The starting design was a nanobody of 122 residues, modelled against ribosome-binding factor A from a candidate-phyla bacterium. It sat across a helix, a loop and the neighbouring strands of the target, using all three CDRs and part of its framework. All structures and outcomes described here were computed rather than measured, and real binding may differ.

Target sequence: MQGKRLERVNQLIKEEISMLLQRELKDPRLGFVTVTEVDVTTDLKHAKVYVSVLGSEEQWASSFQALQSARGFVSNWLRRHLDLRATPEIAFRPDRSMEHAAHIQSLLAELRGKPDGERAEP

Starting nanobody sequence: ELQLVESGGGLVQAGGSLTVSCAASGFTIGSYQMGWSRQAPGKERELVAGIRGNGITKYADTVKGRFTISRDNAKNTLYLQMNSLKPEDTAMYYCARAVLIRRPGVRNKVYWGQGTQVTVSG

At the centre of the site, the target's F32 was surrounded by binder residues Q33, L47, A98 and V110, while the framework covered the nearby target L54. CDR2 hydrogen bonded to the target backbone where the helix gave way to the loop. CDR3 reached along the helix and over the strands, with salt bridges from binder R102 to target E15 and from binder R107 to target E37 and D95.

The first candidate combined Q33V and G35L in CDR1 with R102H in CDR3, and it was a far poorer predicted binder than the starting design. Binder Q33 had hydrogen bonded to the backbone of target V33, G35 had grazed target F32, and R102 had paired with target E15. Valine cannot form that hydrogen bond, leucine needs more room than glycine, and histidine is mostly uncharged. The variant could not be placed reliably on the target, however, and no single change could be blamed.

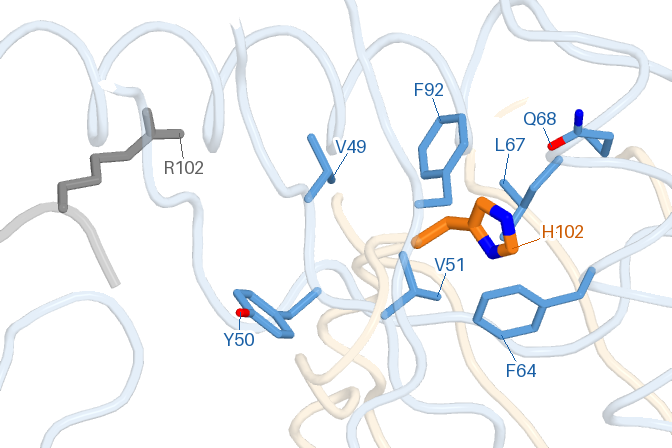
R102H is shown with the variant laid onto the earlier pose, the old side chain in gray, the new one in orange and target residues including Y50, F64 and F92 in blue. Here and below, any dashes link polar atoms that lie close in one sampled model; the text counts only contacts that most of the models share.

G53I and K58N in CDR2, together with A98S in CDR3, were predicted to strengthen binding. Where glycine had only brushed target Q22, isoleucine lay against target Q22 and R23 and made a main-chain hydrogen bond with Q22. Binder N58 retained contact with target G31 but gave up lysine's contacts with target P28 and L30, while S98 touched target F32 as alanine had. The pose shifted, and binder R52 and N54 gained hydrogen bonds to the target loop as the framework lost those to target E57 and Q59. A closer CDR2 fit may have explained the gain, although no change was isolated. All three were carried forward in the running best.

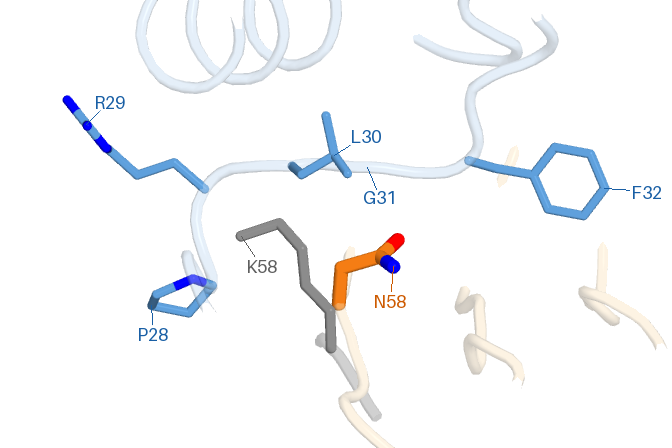
K58N is shown beside the target stretch from P28 to F32.

Q33L, made alone in CDR1, was predicted to weaken binding. Leucine still rested against target Q22 and F32, but it had no amide to bond with the backbone of target V33. A new hydrogen bond from binder N58 to the backbone of target P28 apparently did not compensate, and glutamine was retained.

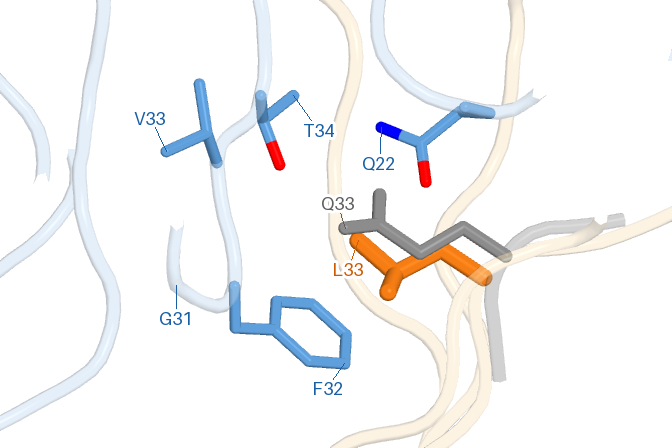
Q33L is shown with target Q22, F32 and V33.

The next candidate carried Q33M in CDR1 with S98A and V110I in CDR3, a combination predicted to be deleterious. Methionine touched target Q22, F32 and V33 but, like leucine, lacked the hydrogen bond. The restored alanine stayed against target F32, whereas binder residue 110 left that ring for target L54 and M98. The result was consistent with a preference for glutamine at position 33, though the other changes may have contributed.

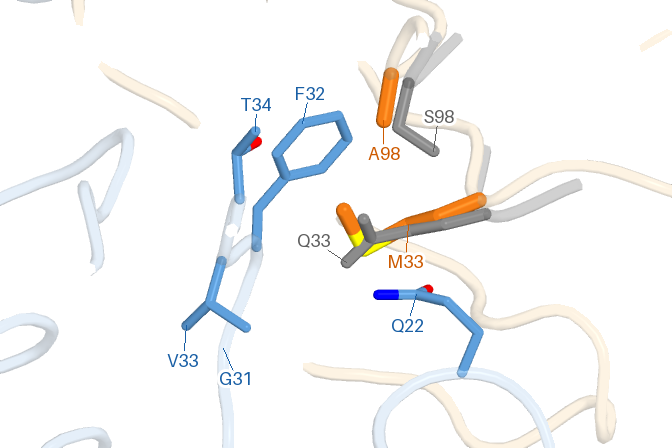
Q33M and S98A are shown near target Q22, F32, V33 and T34.

With K109L in CDR3, the nanobody became a better predicted binder. Lysine had made only glancing contact with target T34, M98 and E121, whereas leucine settled against target T34, T36 and M98. Threonine methyl groups and a methionine offer a fairly nonpolar surface, which probably suited leucine better than a charged side chain. As the pose shifted, binder L100 reached target M19 and Q22, and binder R102 lost its salt bridge with target E15. This candidate became the running best.

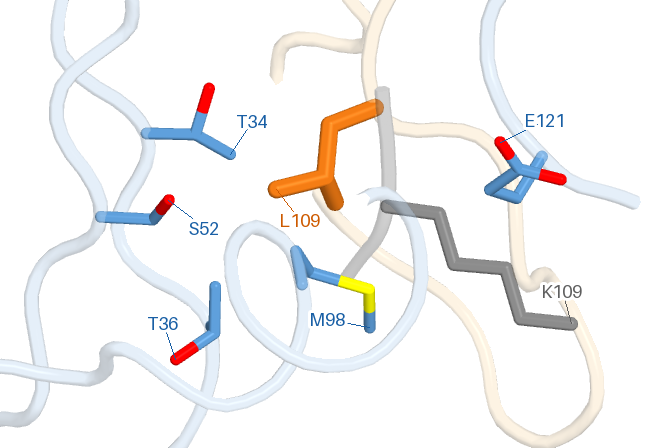
K109L is shown with target T34, T36, M98 and E121.

M34L in CDR1 was predicted to be neutral. Both side chains only skimmed target F32, so the position seemed to contribute little directly. Binder L100 lost contact with target Q22 at no evident cost, and the change was not kept.

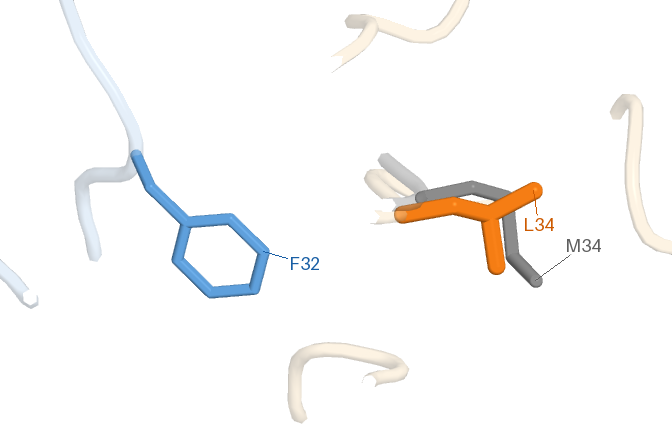
M34L is shown beside target F32.

Shortening a CDR3 side chain through I101V left predicted binding about the same. Valine preserved the contact with target E15 and added one with target K14, while the main-chain bond between binder I53 and target Q22 disappeared. Either branched residue seemed able to lie along these long helix side chains, and the running best kept isoleucine.

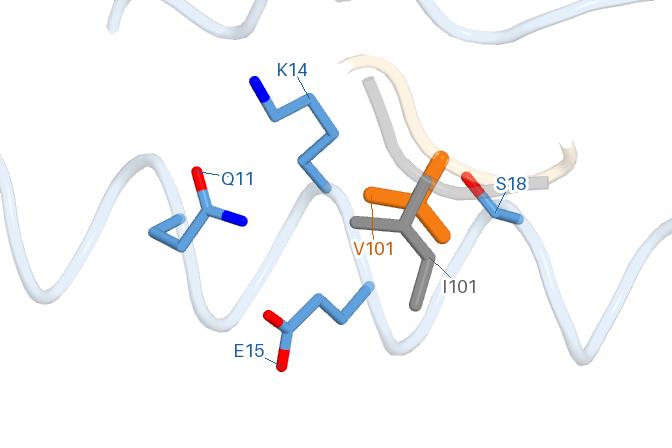
I101V is shown against target Q11, K14, E15 and S18.

Y32N and Q33L in CDR1, combined with the CDR3 reversion L109K, were predicted to be neutral overall. Binder position 32 had no stable target contact with either side chain. L33 again lacked the bond to target V33, and K109 only brushed target T34 and M98, so the earlier single changes would have suggested a loss. In the shifted pose, new hydrogen bonds from binder Q39 to target S106 and from binder S98 to target T34 may have compensated, but the contacts did not settle the matter. The changes were not adopted.

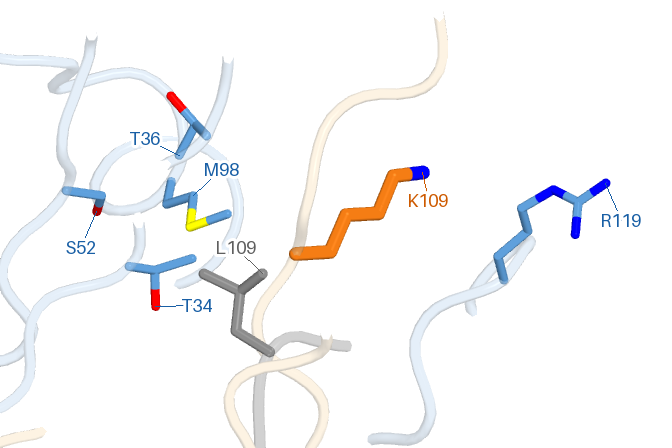
L109K is shown with target T34, T36, S52 and M98.

Q33N, which shortened the CDR1 amide side chain by one carbon, was predicted to be harmful. Asparagine still touched target F32 but hydrogen bonded to target Q22 instead of the V33 backbone. The pose shifted, separating binder I53 from target Q22 and binder L47 from target F32. Glutamine's reach therefore appeared to matter along with its polarity.

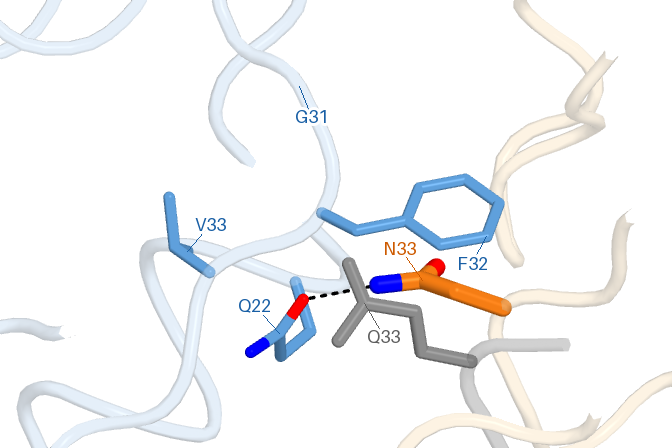
Q33N is shown among target Q22, G31, F32 and V33.

The CDR3 change R107M was predicted to be harmless but brought no advantage. Although this arginine had formed salt bridges in the starting design, in the running best it merely grazed target M98. Methionine found a contact with target A101 instead. Removing the charge probably cost little because it no longer had a partner, and the running best was unchanged.

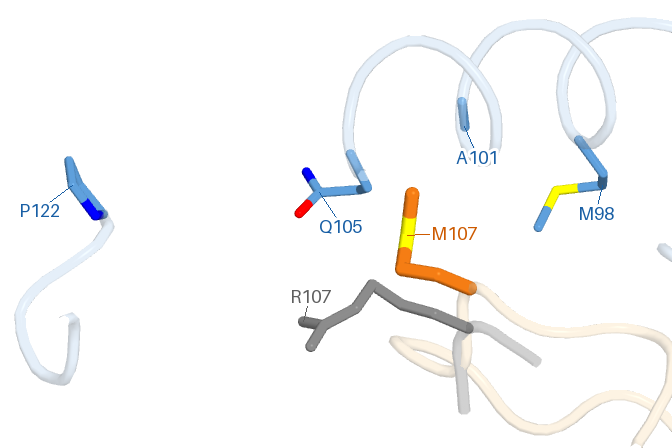
R107M is shown near target M98, A101, Q105 and P122.

A candidate with one change in each CDR, M34Y, N54I and R102F, was a poorer predicted binder. Tyrosine remained at the fringe of target F32. Phenylalanine preserved arginine's contacts with target K14 and T36 and added target M98. Isoleucine lay against target R23 and K26, but the hydrogen bonds from binder N54 to the backbone of target Q22 and L25 were gone, as was that from binder I53 in the shifted pose. Loosening of CDR2 was a plausible cause, although N54I was not tested alone.

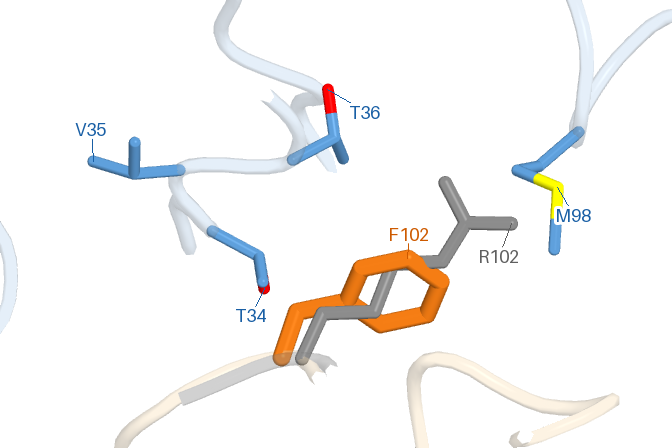
R102F is shown with target T34, V35, T36 and M98.

Y59R in CDR2 made no appreciable difference to predicted binding. Tyrosine and arginine each made only marginal contact with target Q59, as might be expected at the rim of an interface. Binder R102 gained a hydrogen bond to the backbone of target T36 without evident benefit, and tyrosine stayed.

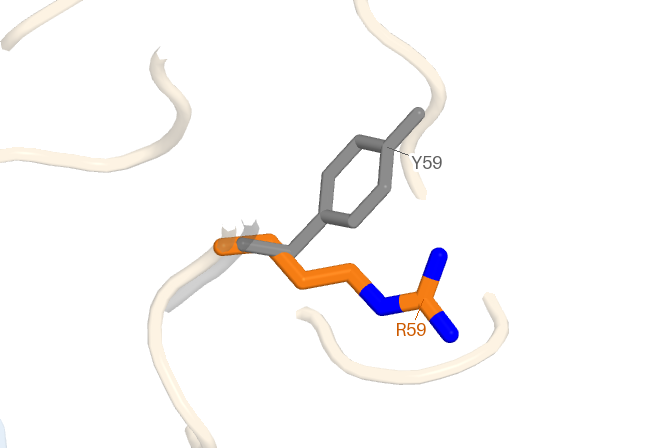
Y59R is shown with no target residue close enough to be drawn.

S98Y in CDR3 was predicted to weaken binding greatly. Serine had touched target F32, and tyrosine reached both F32 and target L54, but the pose shifted. Despite new backbone hydrogen bonds from CDR3 to target T34 and V35, binder Q33 lost its bond to target V33, I53 its bond to target Q22, and N58 its contact with target G31. The large ring probably pushed the interface out of register at a site that had accommodated alanine and serine.

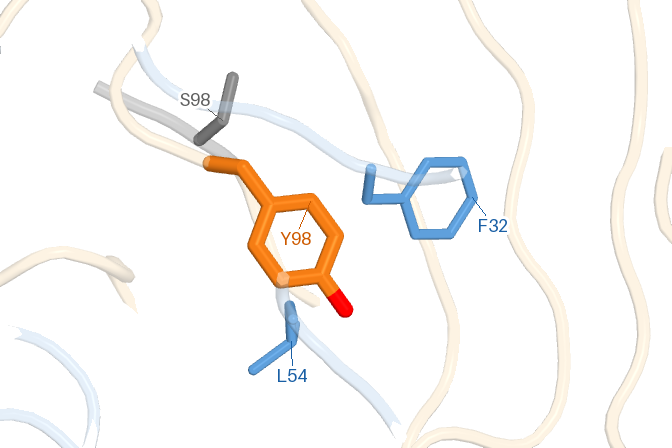
S98Y is shown with target F32 and L54, with the old binder laid onto the new pose.

The CDR1 change I29V was predicted to be neutral and was not retained. Neither residue held a lasting contact with the target, which probably explained the tolerance. Elsewhere, binder I101 gained contact with target M19 and binder I53 lost its main-chain bond to target Q22, again suggesting that this bond alone was dispensable.

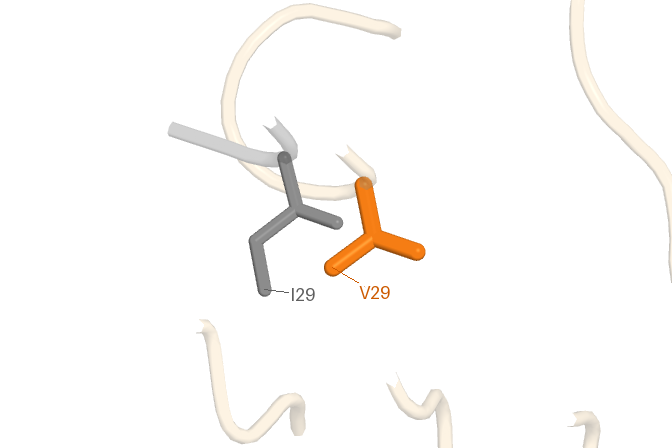
I29V is shown with no target residue near enough to appear.

Combining S98F, L100W and L109Q in CDR3 gave a far poorer predicted binder. Phenylalanine spread from target F32 to V33 and L54, and tryptophan added target S18 and a main-chain bond with target V35 to leucine's contacts. Glutamine kept target M98 but lost T34 and T36. As with S98Y, binder Q33, I53 and N58 lost their respective links to target V33, the Q22 backbone and G31. This resemblance suggested crowding at position 98, although the other changes could have shared responsibility.

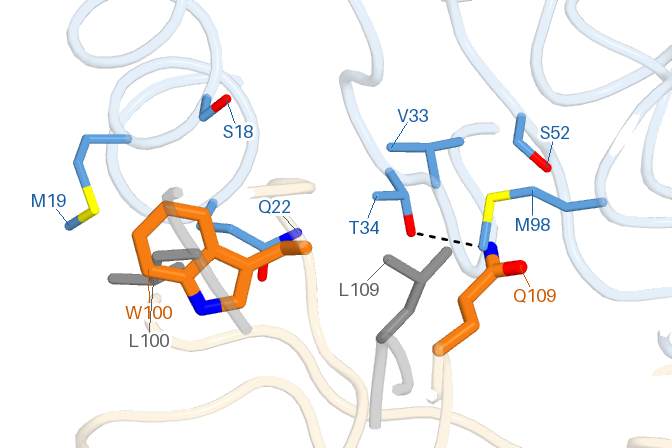
L100W and L109Q are shown with target S18, M19, Q22, T34 and M98.

V110E in CDR3 was predicted to be strongly deleterious. Valine had only lightly touched target F32 and L54, yet glutamate held no stable contact and the nanobody adopted a different pose. A carboxylate is costly to bury beside hydrophobic residues, which may have made the earlier arrangement unfavourable even though the original contact was light.

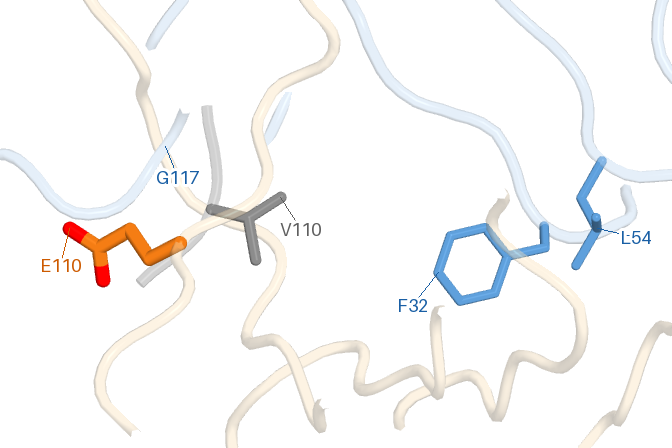
V110E is shown with target F32, L54 and G117.

M34D in CDR1, with L100F and R102D in CDR3, was predicted to be harmless overall. Binder residue 34 remained marginal to target F32, and phenylalanine added target S18 to the contacts with M19 and Q22. Binder D102 lost arginine's contacts with target K14 and T36 and placed a negative charge near target E15. In the shifted pose, binder R52 released target D27 and L30, while the framework gained contact with target L54 and S56. Added packing may have balanced the repulsion and lost contacts, and the running best stood.

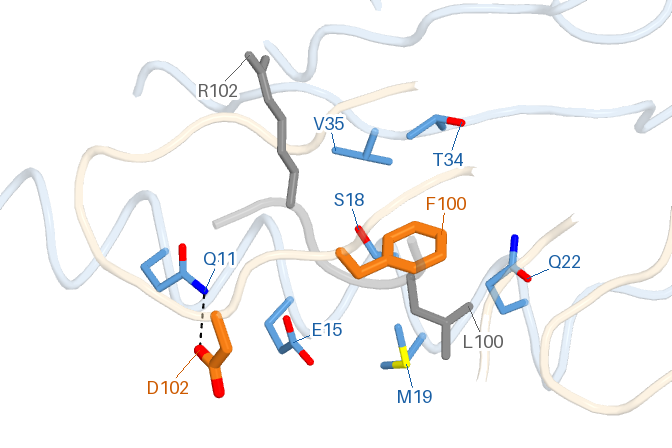
L100F and R102D are shown with target E15, S18, M19 and Q22.

The best design overall carried G53I, K58N, A98S and K109L. It was a far better predicted binder than the starting nanobody, and its interface was modelled with confidence.

Final nanobody sequence: ELQLVESGGGLVQAGGSLTVSCAASGFTIGSYQMGWSRQAPGKERELVAGIRINGITNYADTVKGRFTISRDNAKNTLYLQMNSLKPEDTAMYYCARSVLIRRPGVRNLVYWGQGTQVTVSG

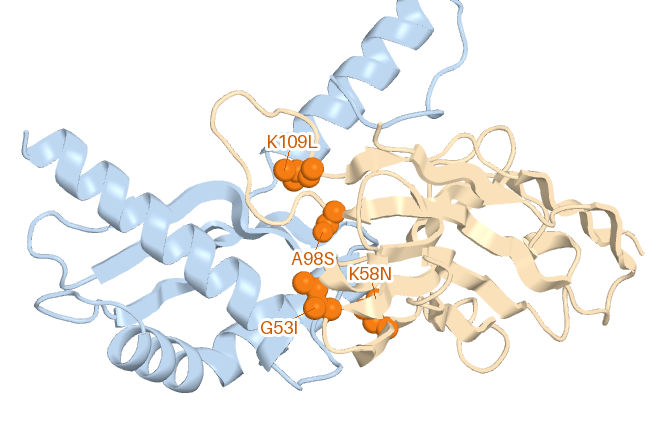
The whole final complex is shown with the target in pale blue, the binder in pale orange and the side chains that differ from the start as orange spheres.

Taken together, the predictions favoured a compact, uncharged surface over target F32 and L54, with binder L47 and W112 supplying hydrophobic contact, a small residue at position 98 and valine at 110. Glutamine was preferred at binder position 33, where it reached the backbone of target V33, although one combination tolerated leucine. In CDR2, the favoured arrangement paired the hydrogen-bonding side chains of R52 and N54 with the target backbone at the end of the helix and in the loop, and included I53 and N58, whose benefit was seen only jointly with S98. In CDR3, leucine at 109 suited the patch formed by target T34, T36 and M98, while hydrophobic residues at 100 and 101 lay along the helix. Binder positions 29, 34, 59 and 107 appeared more permissive, and the original salt bridges were not needed. The predictions argued most strongly against an aromatic ring at binder position 98 or a negative charge at 110, and suggested that added contacts were of little value when they displaced the fit around target F32.